# Design review: a minibinder for a bacterial DNA-binding protein

The target was a bacterial DNA-binding protein, possibly a single domain of it.

Target sequence: MAGLEPAHGDEILTIKEVAANLRLAARTLRQWADVGIIPAFKLGRQWRFRRTDIENWLRGGADRRKFDG

The starting design was an 83-residue helical minibinder.

Starting sequence: SEETRRIVSDLLIKFAEYAMKGYSEKEIEKKLKEEFKDDEEYVDLLMKFMKENGIKAKDIKKNFYKYFEEFLEYADKKLEENQ

Structure prediction before any mutation:
């Protein structure tokens, strides 16, 4: 459940993992990904999420700016 | 409730989609009421929530999860008051 612990930011997450963390039904998260509301990419037919992209998105921006320190 | 979370999510997704297409807030409100006929009270609550907080249509997508949670809490409170 609290699987978005800190650490390295390159972990790849599934629909199930992200939906649980955000307290969303999987269907809802899939809809958000389909529309482009949440940063996601497809691996085959399945949505996948980069942990750092989700963390940045949650911190207050749909704008995924790069941060080089 | 889960039902409230689903309705709020569906509503905000459609709002964001229409806003990205360039529809005015008045046009979006009208479209949402037609699409959410059984849940028109949620459309009214969303418009009120945005007005009270100075939120513009263009802002919804930029802070989607934040507004989803804030509006959900707002709607829960308003619907509870109506009991």
């Amino acid at each position: 459940m609290a699987g978005l612990e800190p650490a390295h930011g390159d972990e790849i997450l599934t629909i199930k993992e992200v939906a649980a963390n955000l307290r969303l039904a999987a269907r809802t998260l899939r809809q958000w990904a389909d529309v482009g509301i949440i940063p996601a990419f497809k691996l085959g037919r399945q949505w996948r999420f980069r942990r750092t992209d989700i963390e940045n998105w949650l911190r207050g921006g749909a704008d995924r700016r790069k941060f080089d320190g | 409730s889960e039902e409230t979370r689903r309705i709020v999510s569906d509503l905000l997704i459609k709002f964001a989609e229409y806003a990205m297409k360039g529809y005015s807030e008045k046009e979006i409100e009208k479209k949402l009421k037609e699409e959410f006929k059984d849940d028109e009270e949620y459309v009214d609550l969303l418009m009120k929530f945005m007005k009270e907080n100075g939120i513009k249509a263009k802002d919804i997508k930029k802070n989607f999860y934040k507004y989803f949670e804030e509006f959900l809490e707002y709607a829960d409170k308003k619907l509870e008051e109506n009991q």

The site comprised the target's nonpolar Leu22, Leu24, Trp32, Val35, Ile37, Trp57 and Leu58, alongside polar residues including Arg23, Arg27 and Gln31. The binder faced it with helices 1 and 5. All structures and binding effects described here were computed, not measured in a laboratory.

## Round 1: D10H, E17M, K61S, F64W

Before these replacements, binder Asp10 formed a salt bridge with target Arg27, while Glu17 rested on target Val35, Lys61 on Ile37, and Phe64 on Trp32, Ile37 and Trp57. The binder bearing all four was predicted to fall far short of the running best, still the starting design. It could not be placed reliably on the target. Losing the charge pair or enlarging the ring may have hurt, but neither change was isolated.

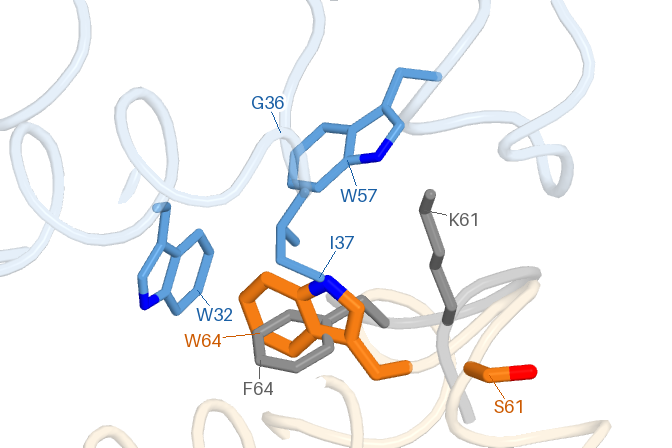
F64W and K61S overlaid on the earlier pose, with old side chains gray, new ones orange, and target Trp32, Gly36, Ile37 and Trp57 blue. These views use one predicted model apiece and draw its polar contacts as dashes; the text follows the consensus of the predictions, so the two can differ.

## Round 2: E17D

This replacement shortened binder Glu17, which lay against target Val35. Given E17D, the model expected essentially unaltered binding, and the running best stood. Asp17 made no lasting target contact, suggesting that the Val35 contact contributed little here.

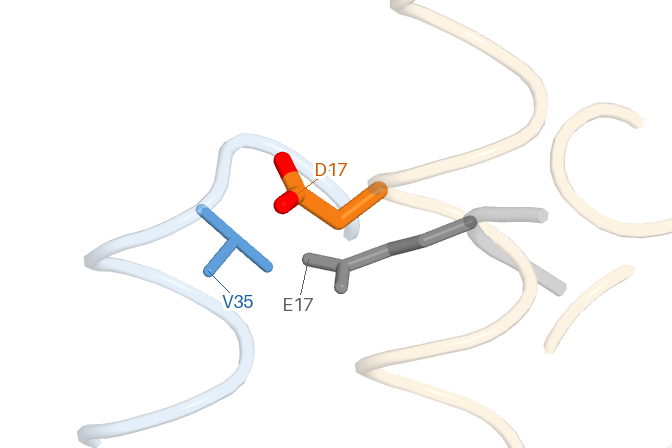
E17D beside target Val35.

## Round 3: R5K, R6Q, D10P, E69D

Binder Arg5 lay against target Arg23, despite their like charges, and hydrogen-bonded to its backbone. Binder Asp10 paired with target Arg27, while Arg6 and Glu69 had no consistent contacts. The predicted call for the four replacements was greatly weakened binding, and they were discarded. No dependable pose emerged. Proline within helix 1 was a plausible culprit, since it lacks a backbone hydrogen-bond donor, but it was not tested alone.

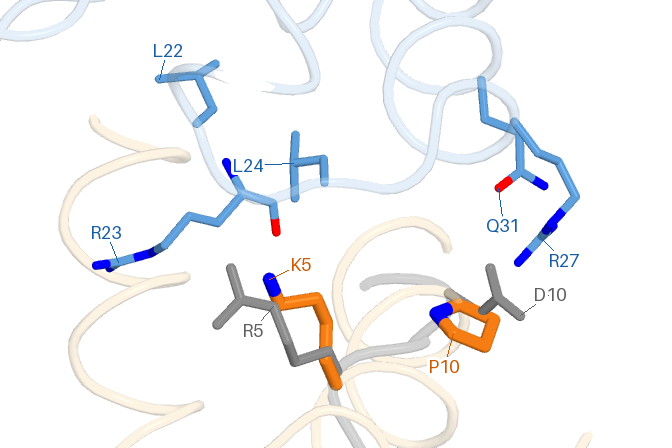
R5K and D10P overlaid on the earlier pose, near target Leu22, Arg23, Leu24, Arg27 and Gln31.

## Round 4: E17I

Binder Glu17, next to target Val35, became a branched, nonpolar isoleucine. The binder bearing E17I was predicted to perform like the running best and was not kept. Ile17 found no stable contact, so its hydrophobicity apparently went unused. Binder Arg5 also no longer held its charge near target Arg23.

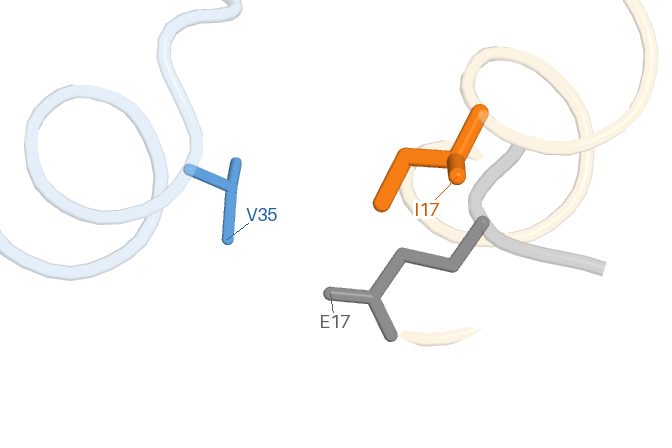
E17I beside target Val35.

## Round 5: L11I

Binder Leu11, in helix 1, had no regular contact with the target. Given L11I, the model expected improved binding, and this design became the running best. Ile11 also stayed clear of the target, but binder Met20 now met target Ile37. The different branching may have adjusted how helix 1 sat, an indirect effect at most.

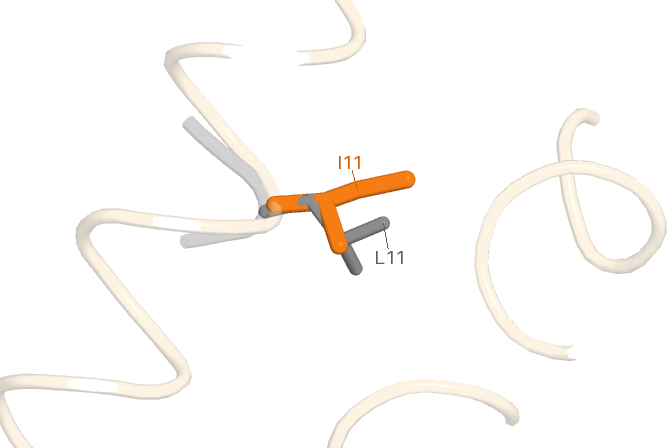
L11I, with no target residue near enough to draw.

## Round 6: F64M

Binder Phe64, in helix 5, nestled against target Trp32, Ile37 and Trp57. For F64M, the predicted binding was much weaker than that of the running best, which stayed. The complex had no convincing pose. A flexible methionine probably could not supply the broad, rigid face that the ring offered the tryptophans.

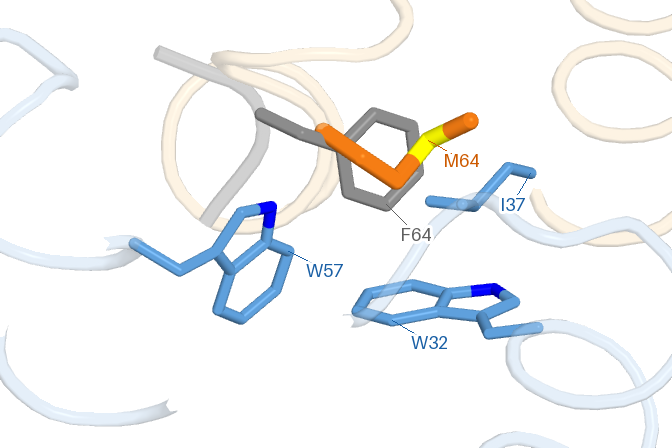
F64M among target Trp32, Ile37 and Trp57.

## Round 7: Y65H

Binder Tyr65 hydrogen-bonded to the backbone of target Leu22 and pressed against Leu22, Trp32, Trp57 and Leu58. The binder bearing Y65H was predicted to underperform the running best by a wide margin and was dropped. Its placement was uncertain. Histidine, shorter and more polar, likely could neither fill this nonpolar space nor reach the backbone.

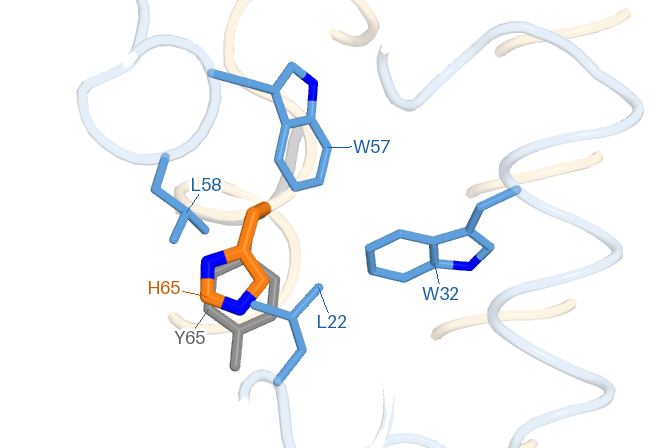
Y65H among target Leu22, Trp32, Trp57 and Leu58.

## Round 8: E17I

Binder Glu17, still touching target Val35, was replaced again, now alongside Ile11. Given E17I, the model expected diminished binding, so Glu17 remained. Ile17 did contact Val35, but packing was lost between binder Arg5 and target Arg23, and between binder Met20 and target Ile37. The contrast with round 4 suggested that the replacement undid an adjustment brought by L11I.

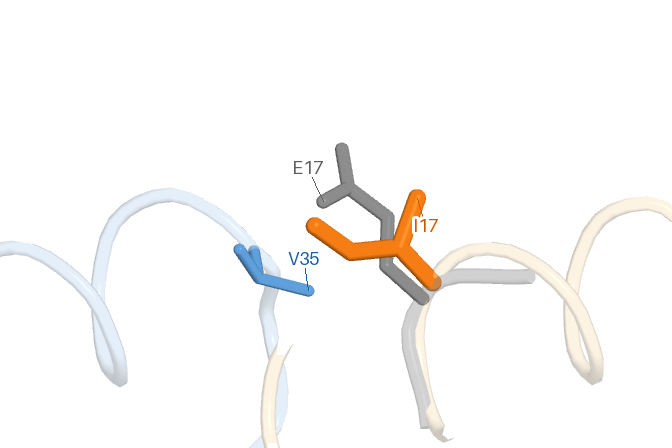
E17I next to target Val35.

## Round 9: R5N, I13V, M20R, F68Y

In the running best, binder Arg5 leaned on the like-charged target Arg23 and hydrogen-bonded to the Leu22 and Arg23 backbone. Binder Ile13 touched target Gln31, Trp32, Val35 and Ile37, Met20 touched Ile37, and Phe68 touched Leu24 and Trp32. The predicted call for the combination was improved binding, and all four replacements were carried forward.

Asn5 and Arg20 made no persistent contacts, Val13 only grazed the isoleucine's former partners, and Tyr68 preserved the ring's packing. Binder Asp10 gained a hydrogen bond to target Gln31. That bond or relief of charge repulsion may have helped, but no single replacement could be credited.

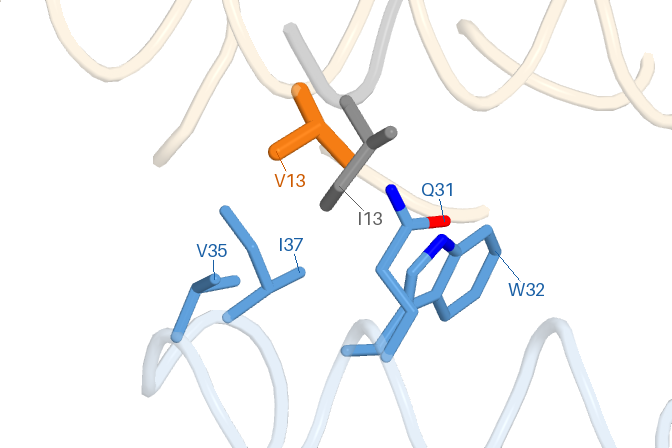
I13V beside target Gln31, Trp32, Val35 and Ile37.

## Round 10: A16V

Binder Ala16, in helix 1, only brushed target Ile37. The binder bearing A16V was predicted to outperform the running best and took its place. Val16 settled against Ile37, and binder Arg20 gained hydrogen bonds to the backbone of target Val35 and Gly36. Valine probably filled a small nonpolar gap and steadied this part of the helix.

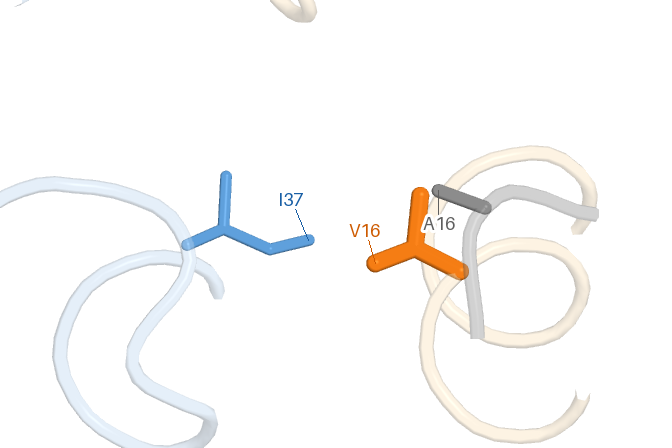
A16V beside target Ile37.

## Round 11: Y65H

Binder Tyr65 still bonded to the target's Leu22 backbone and contacted Leu22, Trp32, Trp57 and Leu58. Given Y65H in this background, the model expected sharply diminished binding, and tyrosine was retained. His65 kept Trp32, Trp57 and Leu58 but lost both the hydrogen bond and the packing at Leu22, supporting the inference that tyrosine's reach mattered.

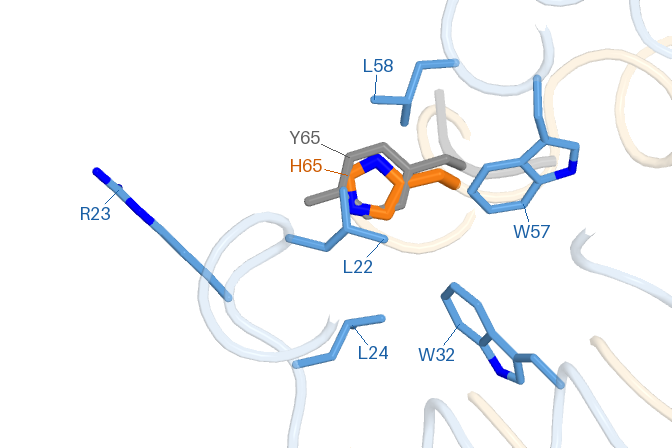
Y65H near target Leu22, Arg23, Leu24, Trp32, Trp57 and Leu58.

## Round 12: F64M

Binder Phe64, still against target Trp32, Ile37 and Trp57, again became methionine. The predicted binding was weakened relative to the running best, and the replacement was rejected. Met64 held Trp32 and Ile37 but missed Trp57. New contacts from binder Val13 to target Gln31 and binder Tyr65 to target Leu24 apparently did not make up for the ring.

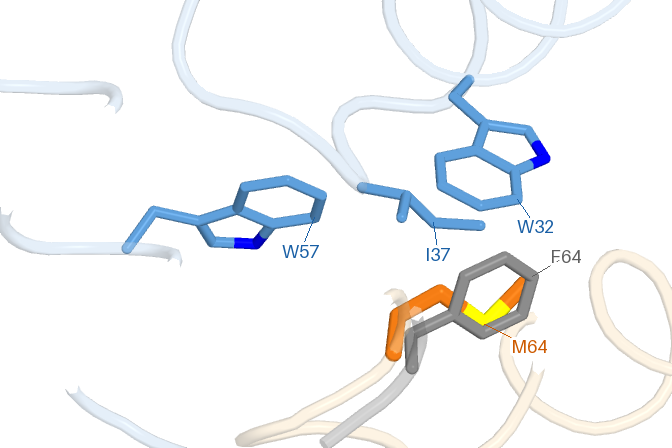
F64M against target Trp32, Ile37 and Trp57.

## Round 13: D10S, V16I, R20S, N63S

Binder Asp10 hydrogen-bonded to target Gln31, and Arg20 to the target's Val35 and Gly36 backbone. Binder Val16 sat on target Ile37, while loop residue Asn63 skimmed target Arg59 and Gly60. The binder bearing these replacements was predicted to trail the running best badly and was set aside. Ser10 and Ser63 barely reached Gln31 and Gly60, respectively, while Ile16 and Ser20 held no firm contact. The serines were probably too short to keep the hydrogen bonds, though the individual costs were unresolved.

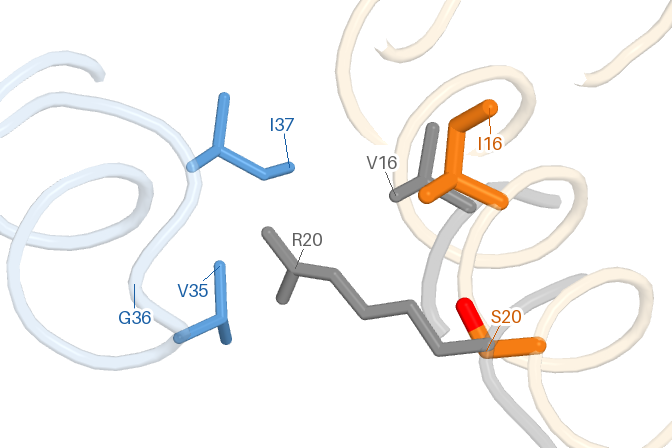
R20S and V16I near target Val35, Gly36 and Ile37.

## Round 14: D39K

This replacement reversed the charge of binder Asp39, a loop residue with no sustained target contact. Given D39K, the model expected about the same binding, and the running best stood. Lys39 did not engage the target either, which likely explained the indifference.

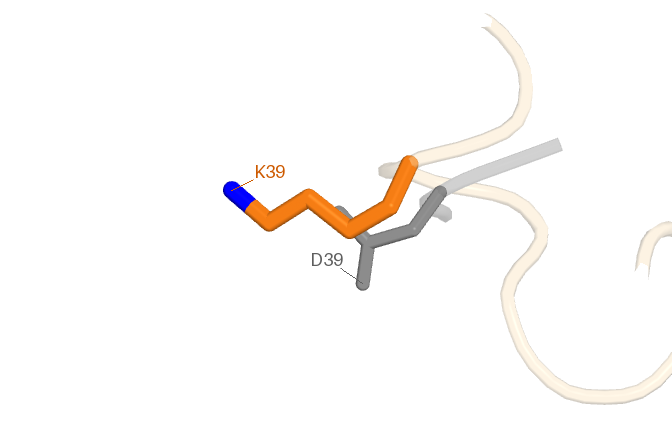
D39K, with no target residue close enough to show.

## Round 15: V13Y, N63Y, F64M, Y65L

Binder Val13 lay on target Val35 and Ile37, and Asn63 lightly touched target Arg59 and Gly60. Binder Phe64 and Tyr65 together covered target Leu22, Trp32, Ile37, Trp57 and Leu58, with Tyr65 bonded to the Leu22 backbone. The predicted call was severely weakened binding, so none of the replacements was kept. No credible pose was found. Removing both rings fitted the earlier losses, although the new tyrosines may also have crowded the interface.

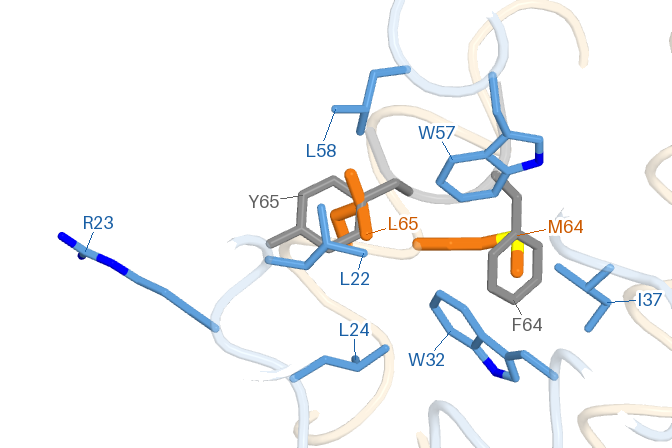
Y65L and F64M overlaid on the earlier pose, near target Leu22, Trp32, Ile37, Trp57 and Leu58.

## Round 16: F64L

Leucine replaced binder Phe64, which spanned target Trp32, Ile37 and Trp57. The binder bearing F64L was predicted to do far worse than the running best and was not adopted. Like methionine, Leu64 kept Trp32 and Ile37 but lost Trp57, even as binder Val13 gained target Gln31 and binder Arg20 gained target Ile37. Hydrophobicity alone seemed insufficient, though the contacts did not explain why leucine fared worse than methionine in round 12.

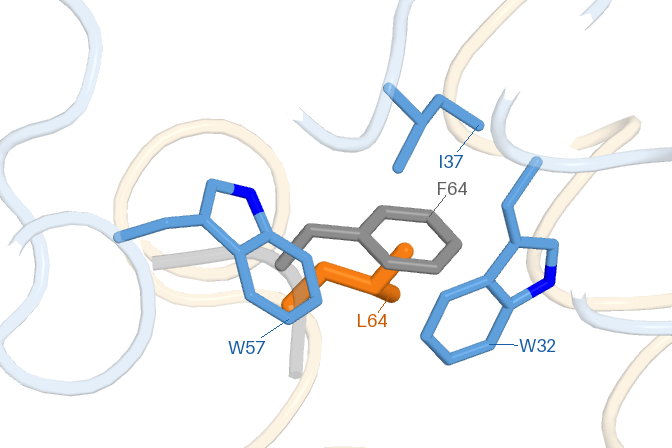
F64L among target Trp32, Ile37 and Trp57.

## The final design

The best design came from round 10 and carried R5N, L11I, I13V, A16V, M20R and F68Y. Its interface was modelled with confidence, and its predicted binding was far better than that of the starting design.

Final sequence: SEETNRIVSDILVKFVEYARKGYSEKEIEKKLKEEFKDDEEYVDLLMKFMKENGIKAKDIKKNFYKYYEEFLEYADKKLEENQ

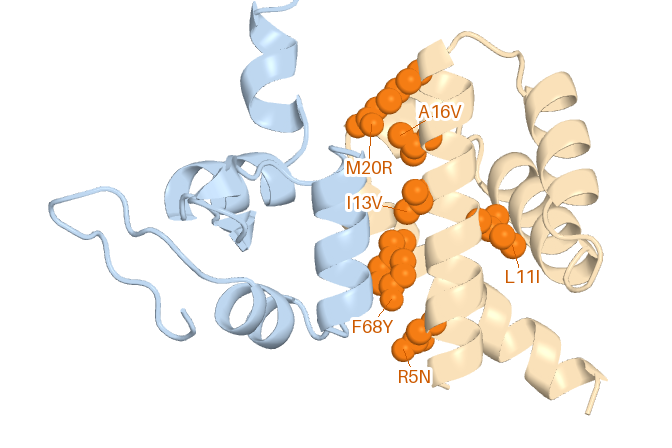
The final complex, with the target pale blue, the binder pale orange, and side chains that differ from the start as orange spheres.

## What this target wants

The predictions favored aromatic side chains on binder helix 5: Phe64 spanning target Trp32, Ile37 and Trp57, and Tyr65 covering Trp32, Trp57 and Leu58 while reaching the Leu22 backbone. Position 68 covered target Leu24 and Trp32 with either phenylalanine or tyrosine.

On helix 1, they favored compact nonpolar residues facing target Val35 and Ile37, with firmer evidence for Val16 than for Val13, and Ile11 acting indirectly. Polar contacts completed the modelled interface, though their separate value was untested: binder Ser9 to target Trp32, Asp10 to Gln31, Arg20 to the Val35 and Gly36 backbone, and Glu69 in a salt bridge with Arg23.

The predictions argued against methionine or leucine at binder position 64 and histidine at 65, and showed no benefit from isoleucine at 17. More tentatively, from combined replacements, they discouraged proline in helix 1, shortening positions 10 and 20, and placing an arginine beside target Arg23.